Shaping a nanobody against a class I SAM-dependent methyltransferase

The target, a class I SAM-dependent methyltransferase from Actinomycetes (possibly one domain of it): MSATVPRSDEASPWRAGPYSDAVRSGCSPLFLRRADGRLLPLDVERWCAGADGADMTVLQRCEEAVLDIGCGPGRMLVALSQLGHSTLGIDVSPAAIARALRSGGRALHRCVFGDVPNEGRWGTALLMDGNVGIGGNPGTLLERVAEIVVPGGLLLAEAAPTDVDERFQVRIESGYGEGGASFPWAQVGISALAREARSAGWQDIEQWSSHGRSFIALRSTPRAT

The starting binder, a 125-residue nanobody: EVQLVESGGGLVQPGGSLRLSCAASGVTTEDNVLGWFRQAPGKGREFVATHIRLKNSSRTNYADSVKGRFTISRDNAGNSVYLQMNSLRAEDTAVYYCLFHERPSRGGIFGKYYWGQGTQVTVSS

In silico complex, binder last:
Amino acid sequence: MSATVPRSDEASPWRAGPYSDAVRSGCSPLFLRRADGRLLPLDVERWCAGADGADMTVLQRCEEAVLDIGCGPGRMLVALSQLGHSTLGIDVSPAAIARALRSGGRALHRCVFGDVPNEGRWGTALLMDGNVGIGGNPGTLLERVAEIVVPGGLLLAEAAPTDVDERFQVRIESGYGEGGASFPWAQVGISALAREARSAGWQDIEQWSSHGRSFIALRSTPRAT
Amino acid sequence: EVQLVESGGGLVQPGGSLRLSCAASGVTTEDNVLGWFRQAPGKGREFVATHIRLKNSSRTNYADSVKGRFTISRDNAGNSVYLQMNSLRAEDTAVYYCLFHERPSRGGIFGKYYWGQGTQVTVSS
């Protein structure tokens, strides 16, 4: 199928059946298969469970209002709502959005690189669960998120637990074989994420670890150019 | 400055009941959250229940594991929160922490979370 005639986000690999099935079920194994043959497991079980102690370290740093980018089935949205925050999730998977809504979260089917509601007015954006990899270029994503938050707004992001800085092509793969088309992805540890963030107009204000997961708090700064 | 004083923990047999209390002082906002988290040995803090007070309403929220057994309530002044824990199970054994959270104002001002010192609940035969 040609992706050049009529362009739409329906070609997104995150709309693919294996991803949708895994999110719908909450228990199906899912992976990103790298072009070099390595597998990156996707922690669908964590996405579909309630927010845990590591997630709480992120939640308690949020400022109003909170946008969860790549919200998946909505675990952070539900937790934010239970803590009295105003929040919205965005995701490109209709199945993820459907599950987030059933769990009581507020979520919309949107791409972070497209039109985002209340752009420029969000107090906090979240990039959890490896979502800094969206688009395959963390620098570009971080620049985009800086447009979404208020001036001086907050980004709370999860980095890979190891010292990596890799960009690659992947496919979504279930336990039953190859999934959809290849797409760009990235995996960055805390040092690489901090470097990309500074270059994209963010000030690194705090880094921390919890239960083997690594996080960074970033404050948007006025861009010189 | 907000201060939280917790009480009501203790040792109880499976199937028993306890009532936790948390008194908040220094509260200056009408829109706020009072609630309870717990931490079992070797685990992170997990959500138990919140009472969200809003200008014209309130909401309560519960973790799935405690729904139907635990009830959160506030006194009339709204500065104390209670957790009635019924039908206690061994897996409810944890340190229970009171949480207070002022709703963050618009414009990016930090909302601040306040925690109590914790009170031990032990469910054992």

The site includes helical target residues M56, L59, Q60, R61 and S81 to L83, loop residues C62 to E64, G84 and H85, and strand residues L154, I205, E206 and R219. Numbering runs sequentially along each chain, not by an antibody scheme. All structures and binding effects described here are computed, not measured.

Each step swaps binder residues in the working design, the best version so far, and is judged against it.

1. Problem: T50 in CDR2 hydrogen-bonds to the backbone of target Q82, and H101 in CDR3 grazes target L83 and H85. What do T50V and H101L do together?

Solution: Predicted binding is much weaker, and the swaps are dropped. No reliable binding pose emerges. Valine resembles threonine but lacks its hydroxyl, and leucine lacks histidine's polar ring, so lost hydrogen bonding is a plausible cause, though neither swap is isolated.

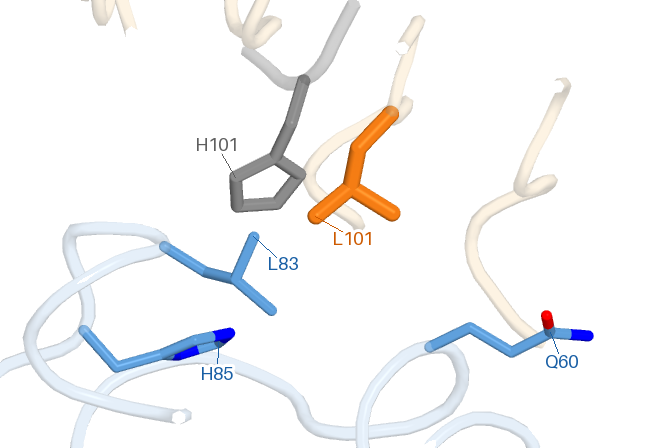
H101L beside target Q60, L83 and H85, with the old side chain gray, the new one orange and the target's residues blue. The close-ups each come from a single predicted structure, whose polar contacts are dashed; the discussion ignores those that don't recur across predictions.

2. Problem: In CDR3, K112 makes no lasting contact, while Y113 lies against target M56, Q60 and L83 and hydrogen-bonds to target H85. How do K112Y and Y113F fare?

Solution: Predicted affinity is higher, and the pair enters the working design. The pose shifts. Y112 rests on target Q60, while F113 gives up the H85 bond but adds target L59 and a backbone hydrogen bond to Q60. Binder H101 now bonds to the backbone of target Q60, and binder I52 reaches target L83. Phenylalanine probably suits this largely nonpolar patch, but the credit belongs to the pair.

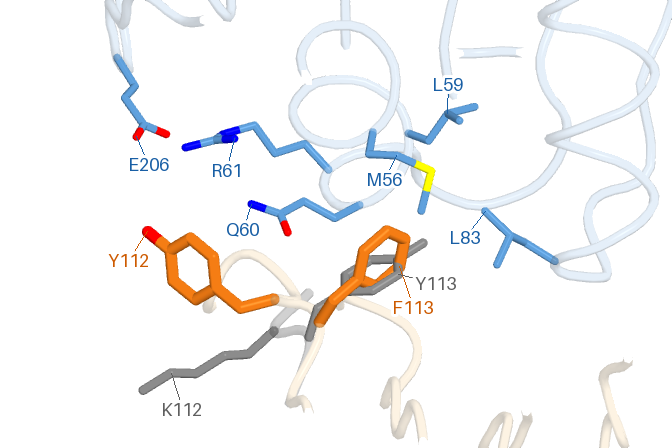
Y113F and K112Y with target M56, L59, Q60, R61, L83 and E206.

3. Problem: H101 now bonds to the backbone of target Q60, and S105 in CDR3 only brushes target E63. What follows from H101K with S105G?

Solution: The calculation strongly disfavors the pair and finds no convincing pose, so both are discarded. A long, charged lysine may fit poorly where a compact ring sat, and glycine may loosen the loop.

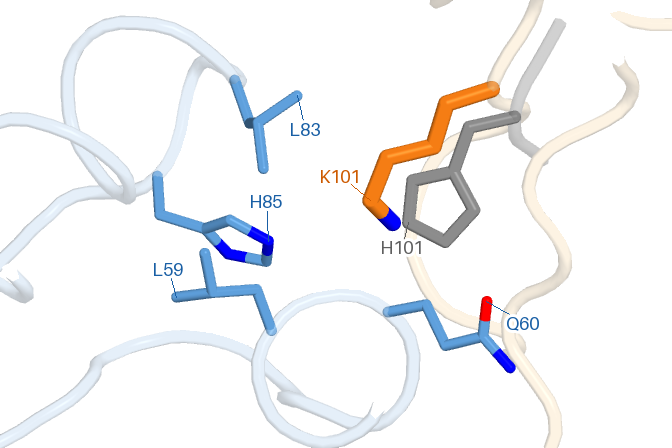
H101K near target L59, Q60, L83 and H85.

4. Problem: I52 in CDR2 sits against target L83 and G84, and S105 lightly touches target E63. What is the effect of I52Y with S105D?

Solution: The variant underperforms badly in silico and is set aside. It has no dependable pose. Tyrosine could be too bulky so close to the target's backbone, and aspartate would bring negative charge toward target E63 and E64.

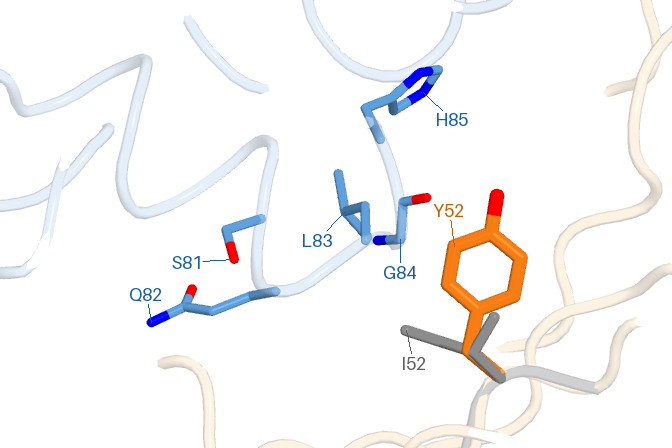
I52Y beside the target stretch from S81 to H85.

5. Problem: In CDR3, R103 just reaches target G84, and F110 has no consistent partner. How does the design respond to R103Q and F110T?

Solution: Predicted affinity is far lower, and the working design stands. The complex cannot be modelled with confidence. Such sparse contacts do not explain the loss, although removing a positive charge and a large ring might disturb the loop.

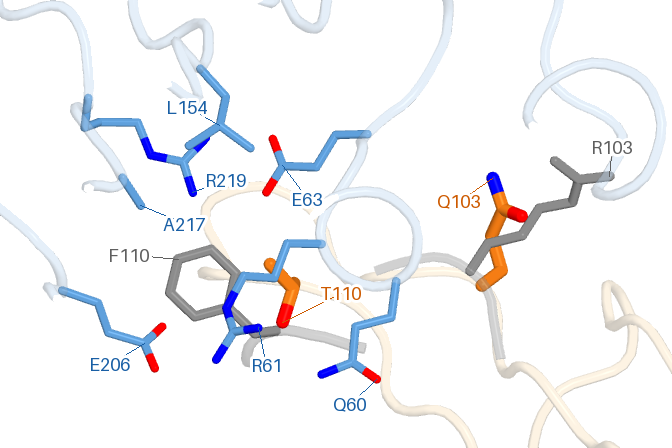
F110T and R103Q with target Q60, R61, E63, L154, E206, A217 and R219.

6. Problem: G111 in CDR3 makes only glancing contact with target Q60. What does G111T do alone?

Solution: It is favored by the calculation and carried forward. T111 still only skims Q60, but the loop around it changes partners: binder F110 gains target E206 and A217, binder R106 trades target G152 for E64, and binder P104 leaves target E63. Threonine restricts the backbone more than glycine, so the benefit probably comes through loop shape.

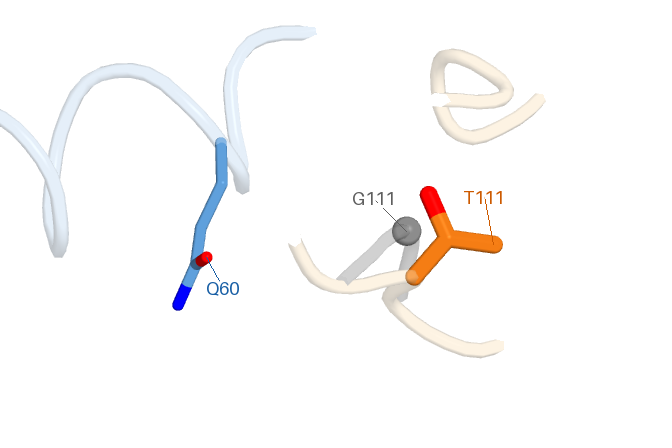
G111T next to target Q60.

7. Problem: F113 nestles among target M56, L59, Q60 and L83, with a backbone hydrogen bond to Q60. What happens with F113H?

Solution: Predicted binding is far weaker, so phenylalanine stays. No trustworthy pose is found. Tyrosine and phenylalanine both dock here, which suggests that histidine's smaller, more polar ring covers these nonpolar side chains poorly.

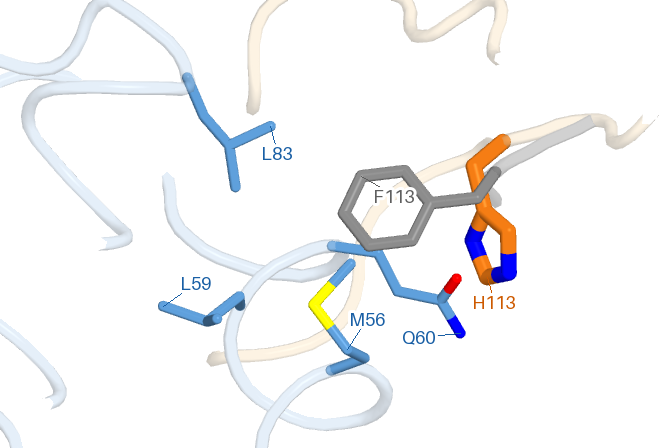
F113H among target M56, L59, Q60 and L83.

8. Problem: R106 in CDR3 contacts target E64 and V150 and forms a salt bridge with E64. How does R106V compare?

Solution: It is heavily disfavored by the calculation and is not kept. V106 still touches E64, but the salt bridge and the V150 contact are gone. Arginine's charge and reach are the likely missing ingredients.

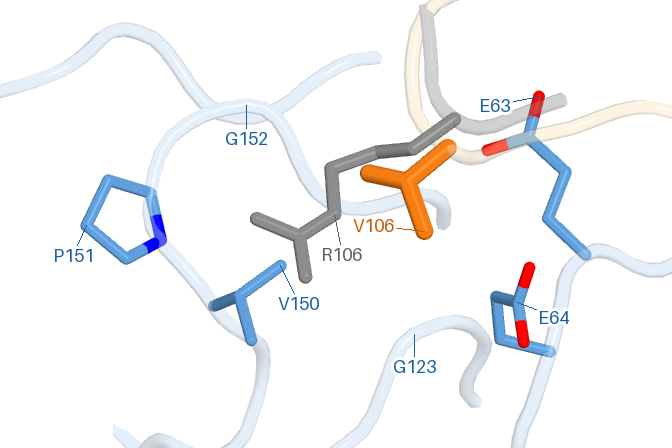
R106V with target E63, E64, G123, V150, P151 and G152.

9. Problem: L54 in CDR2 has no regular contact with the target, and R106 holds its salt bridge to target E64. What results from combining L54K with R106V?

Solution: Predicted affinity is again much lower, and both are dropped. K54 finds no partner, and V106 makes only faint contacts around target E63, E64 and V150. Binder H101 loses its bond to target Q60, and binder P104 leaves target R61. R106V could account for the loss by itself; a lysine elsewhere does not make up for it.

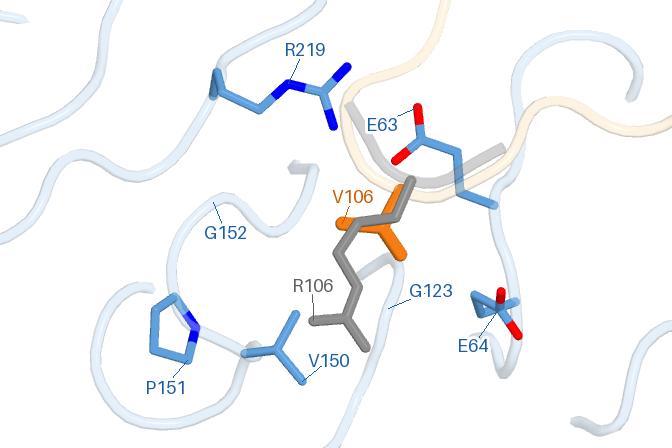
R106V with target E63, E64, G123, V150, P151, G152 and R219.

10. Problem: T29 in CDR1 makes no stable contact, while R103 now hydrogen-bonds to the backbone of target G84 and leans on target H85. What do T29P and R103I bring?

Solution: The pair underperforms by a wide margin in silico, yields no credible pose and is discarded. Isoleucine's side chain cannot hydrogen-bond, and proline may distort CDR1. Together with step 5, this suggests that arginine matters at 103, although each case includes a second swap.

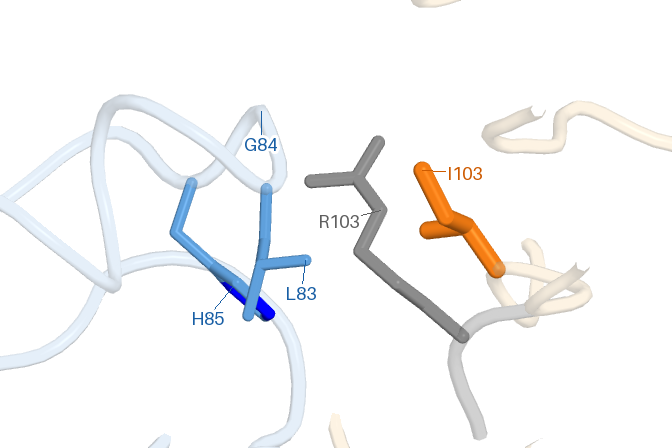
R103I beside target L83, G84 and H85.

11. Problem: In CDR3, P104 touches target R61, and F110 spreads across target R61, L154, I205, E206 and A217. What is the outcome of P104R with F110P?

Solution: Predicted binding is stronger, and both join the working design. R104 merely grazes target E64, and P110 keeps only R61 and L154. However, binder R103 gains a backbone-to-backbone hydrogen bond with target E64, and binder H101 moves from target Q60 to contact L83 and bond to H85. Binder R106 no longer rests against target E64, nor binder I52 against target L83. Relocating the proline may reshape the loop enough to outweigh these losses, but the two swaps cannot be separated.

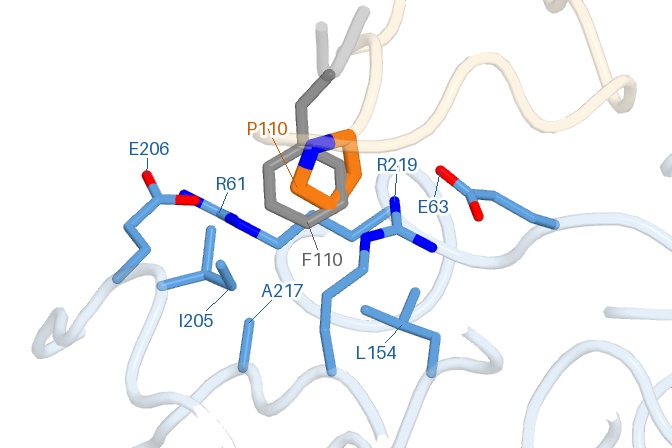
F110P with target R61, E63, L154, I205, E206, A217 and R219.

12. Problem: E102 in CDR3 has no persistent partner, while S105 now lies against target E63 and E64, hydrogen-bonding to E63 and, through its backbone, to E64. How do E102K and S105G perform?

Solution: Predicted affinity is lower, so neither is retained. K102 also stays out of contact, and G105 hardly meets E63. The lost serine bonds are the likeliest reason, though the charge reversal at 102 may contribute.

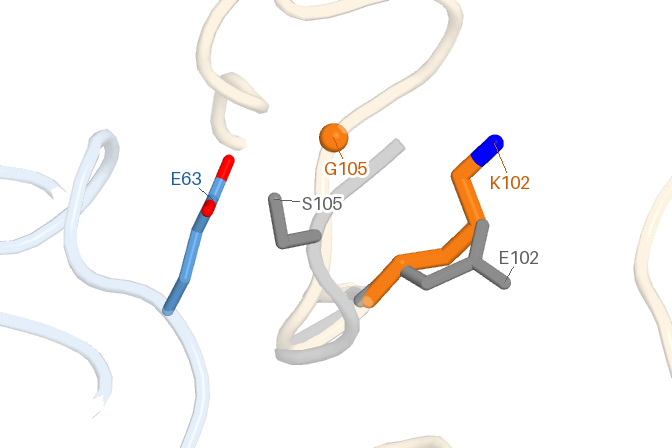
S105G and E102K, with target E63.

13. Problem: I52 rests on target G84, and L54 remains unengaged. What do I52V and L54K change?

Solution: The calculation sharply disfavors them, and both are left out. No reliable pose remains. Valine may be too short to fill isoleucine's space, but L54K also accompanies the loss in step 9 and could share the blame.

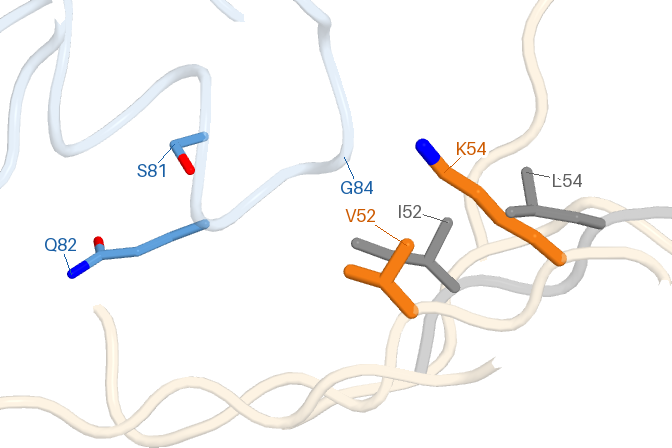
I52V and L54K near target S81, Q82 and G84.

14. Problem: R53 in CDR2 makes no sustained contact with the target. What does R53I do?

Solution: Predicted binding is much weaker, and arginine stays. I53 has no partner either, yet binder H101 loses target L83 and H85, and binder R103 loses its backbone bond to target E64. R53 may therefore support the neighboring CDR3 indirectly.

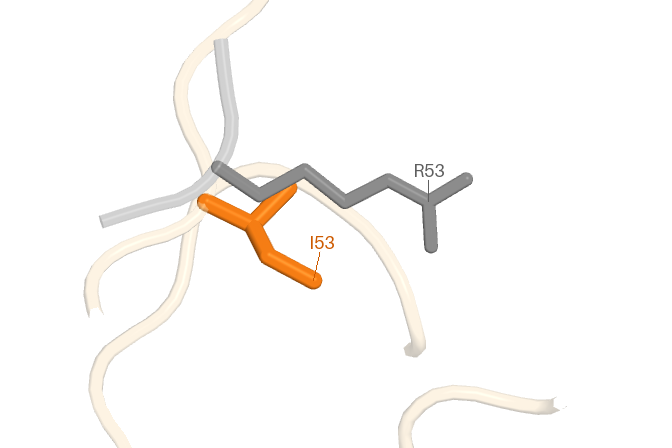
R53I, with no target residue close enough to be drawn.

The best design overall comes from step 11 and carries P104R, F110P, G111T, K112Y and Y113F. It far outperforms the start in silico, and its interface is predicted with confidence.

Final sequence: EVQLVESGGGLVQPGGSLRLSCAASGVTTEDNVLGWFRQAPGKGREFVATHIRLKNSSRTNYADSVKGRFTISRDNAGNSVYLQMNSLRAEDTAVYYCLFHERRSRGGIPTYFYWGQGTQVTVSS

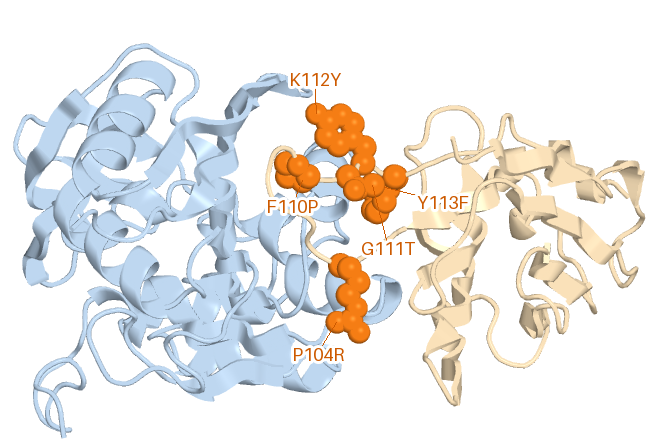
The whole final complex, with the target pale blue, the binder pale orange and the side chains that differ from the start as orange spheres.

For this target, the predictions favor a large aromatic ring, here binder F113, against target M56, L59, Q60 and L83. Binder framework residues F37 and W115 also cover target M56, while binder F47 and N61 meet target Q82. Binder Y112 supplies both a ring and hydrogen bonding, contacting target Q60 and bonding to target R61 and E206.

Along the target's loops and the adjoining helix end, the models favor hydrogen-bonding partners: binder T50 for the Q82 backbone, H101 for H85, R103 for the G84 and E64 backbones, and S105 for E63 and E64. Binder I52 provides a medium-sized nonpolar contact with target G84. Loop shape appears to count too, with T111 favored over glycine and P110 favored in combination with R104.

The clearest swaps to avoid, each predicted to be costly alone, are F113H, R53I and R106V, the last tested before step 11 alters the loop's contacts. Paired swaps also caution against replacing binder T50, I52, H101, R103 or S105. Even a residue that does not touch the target may help hold the modelled interface in place.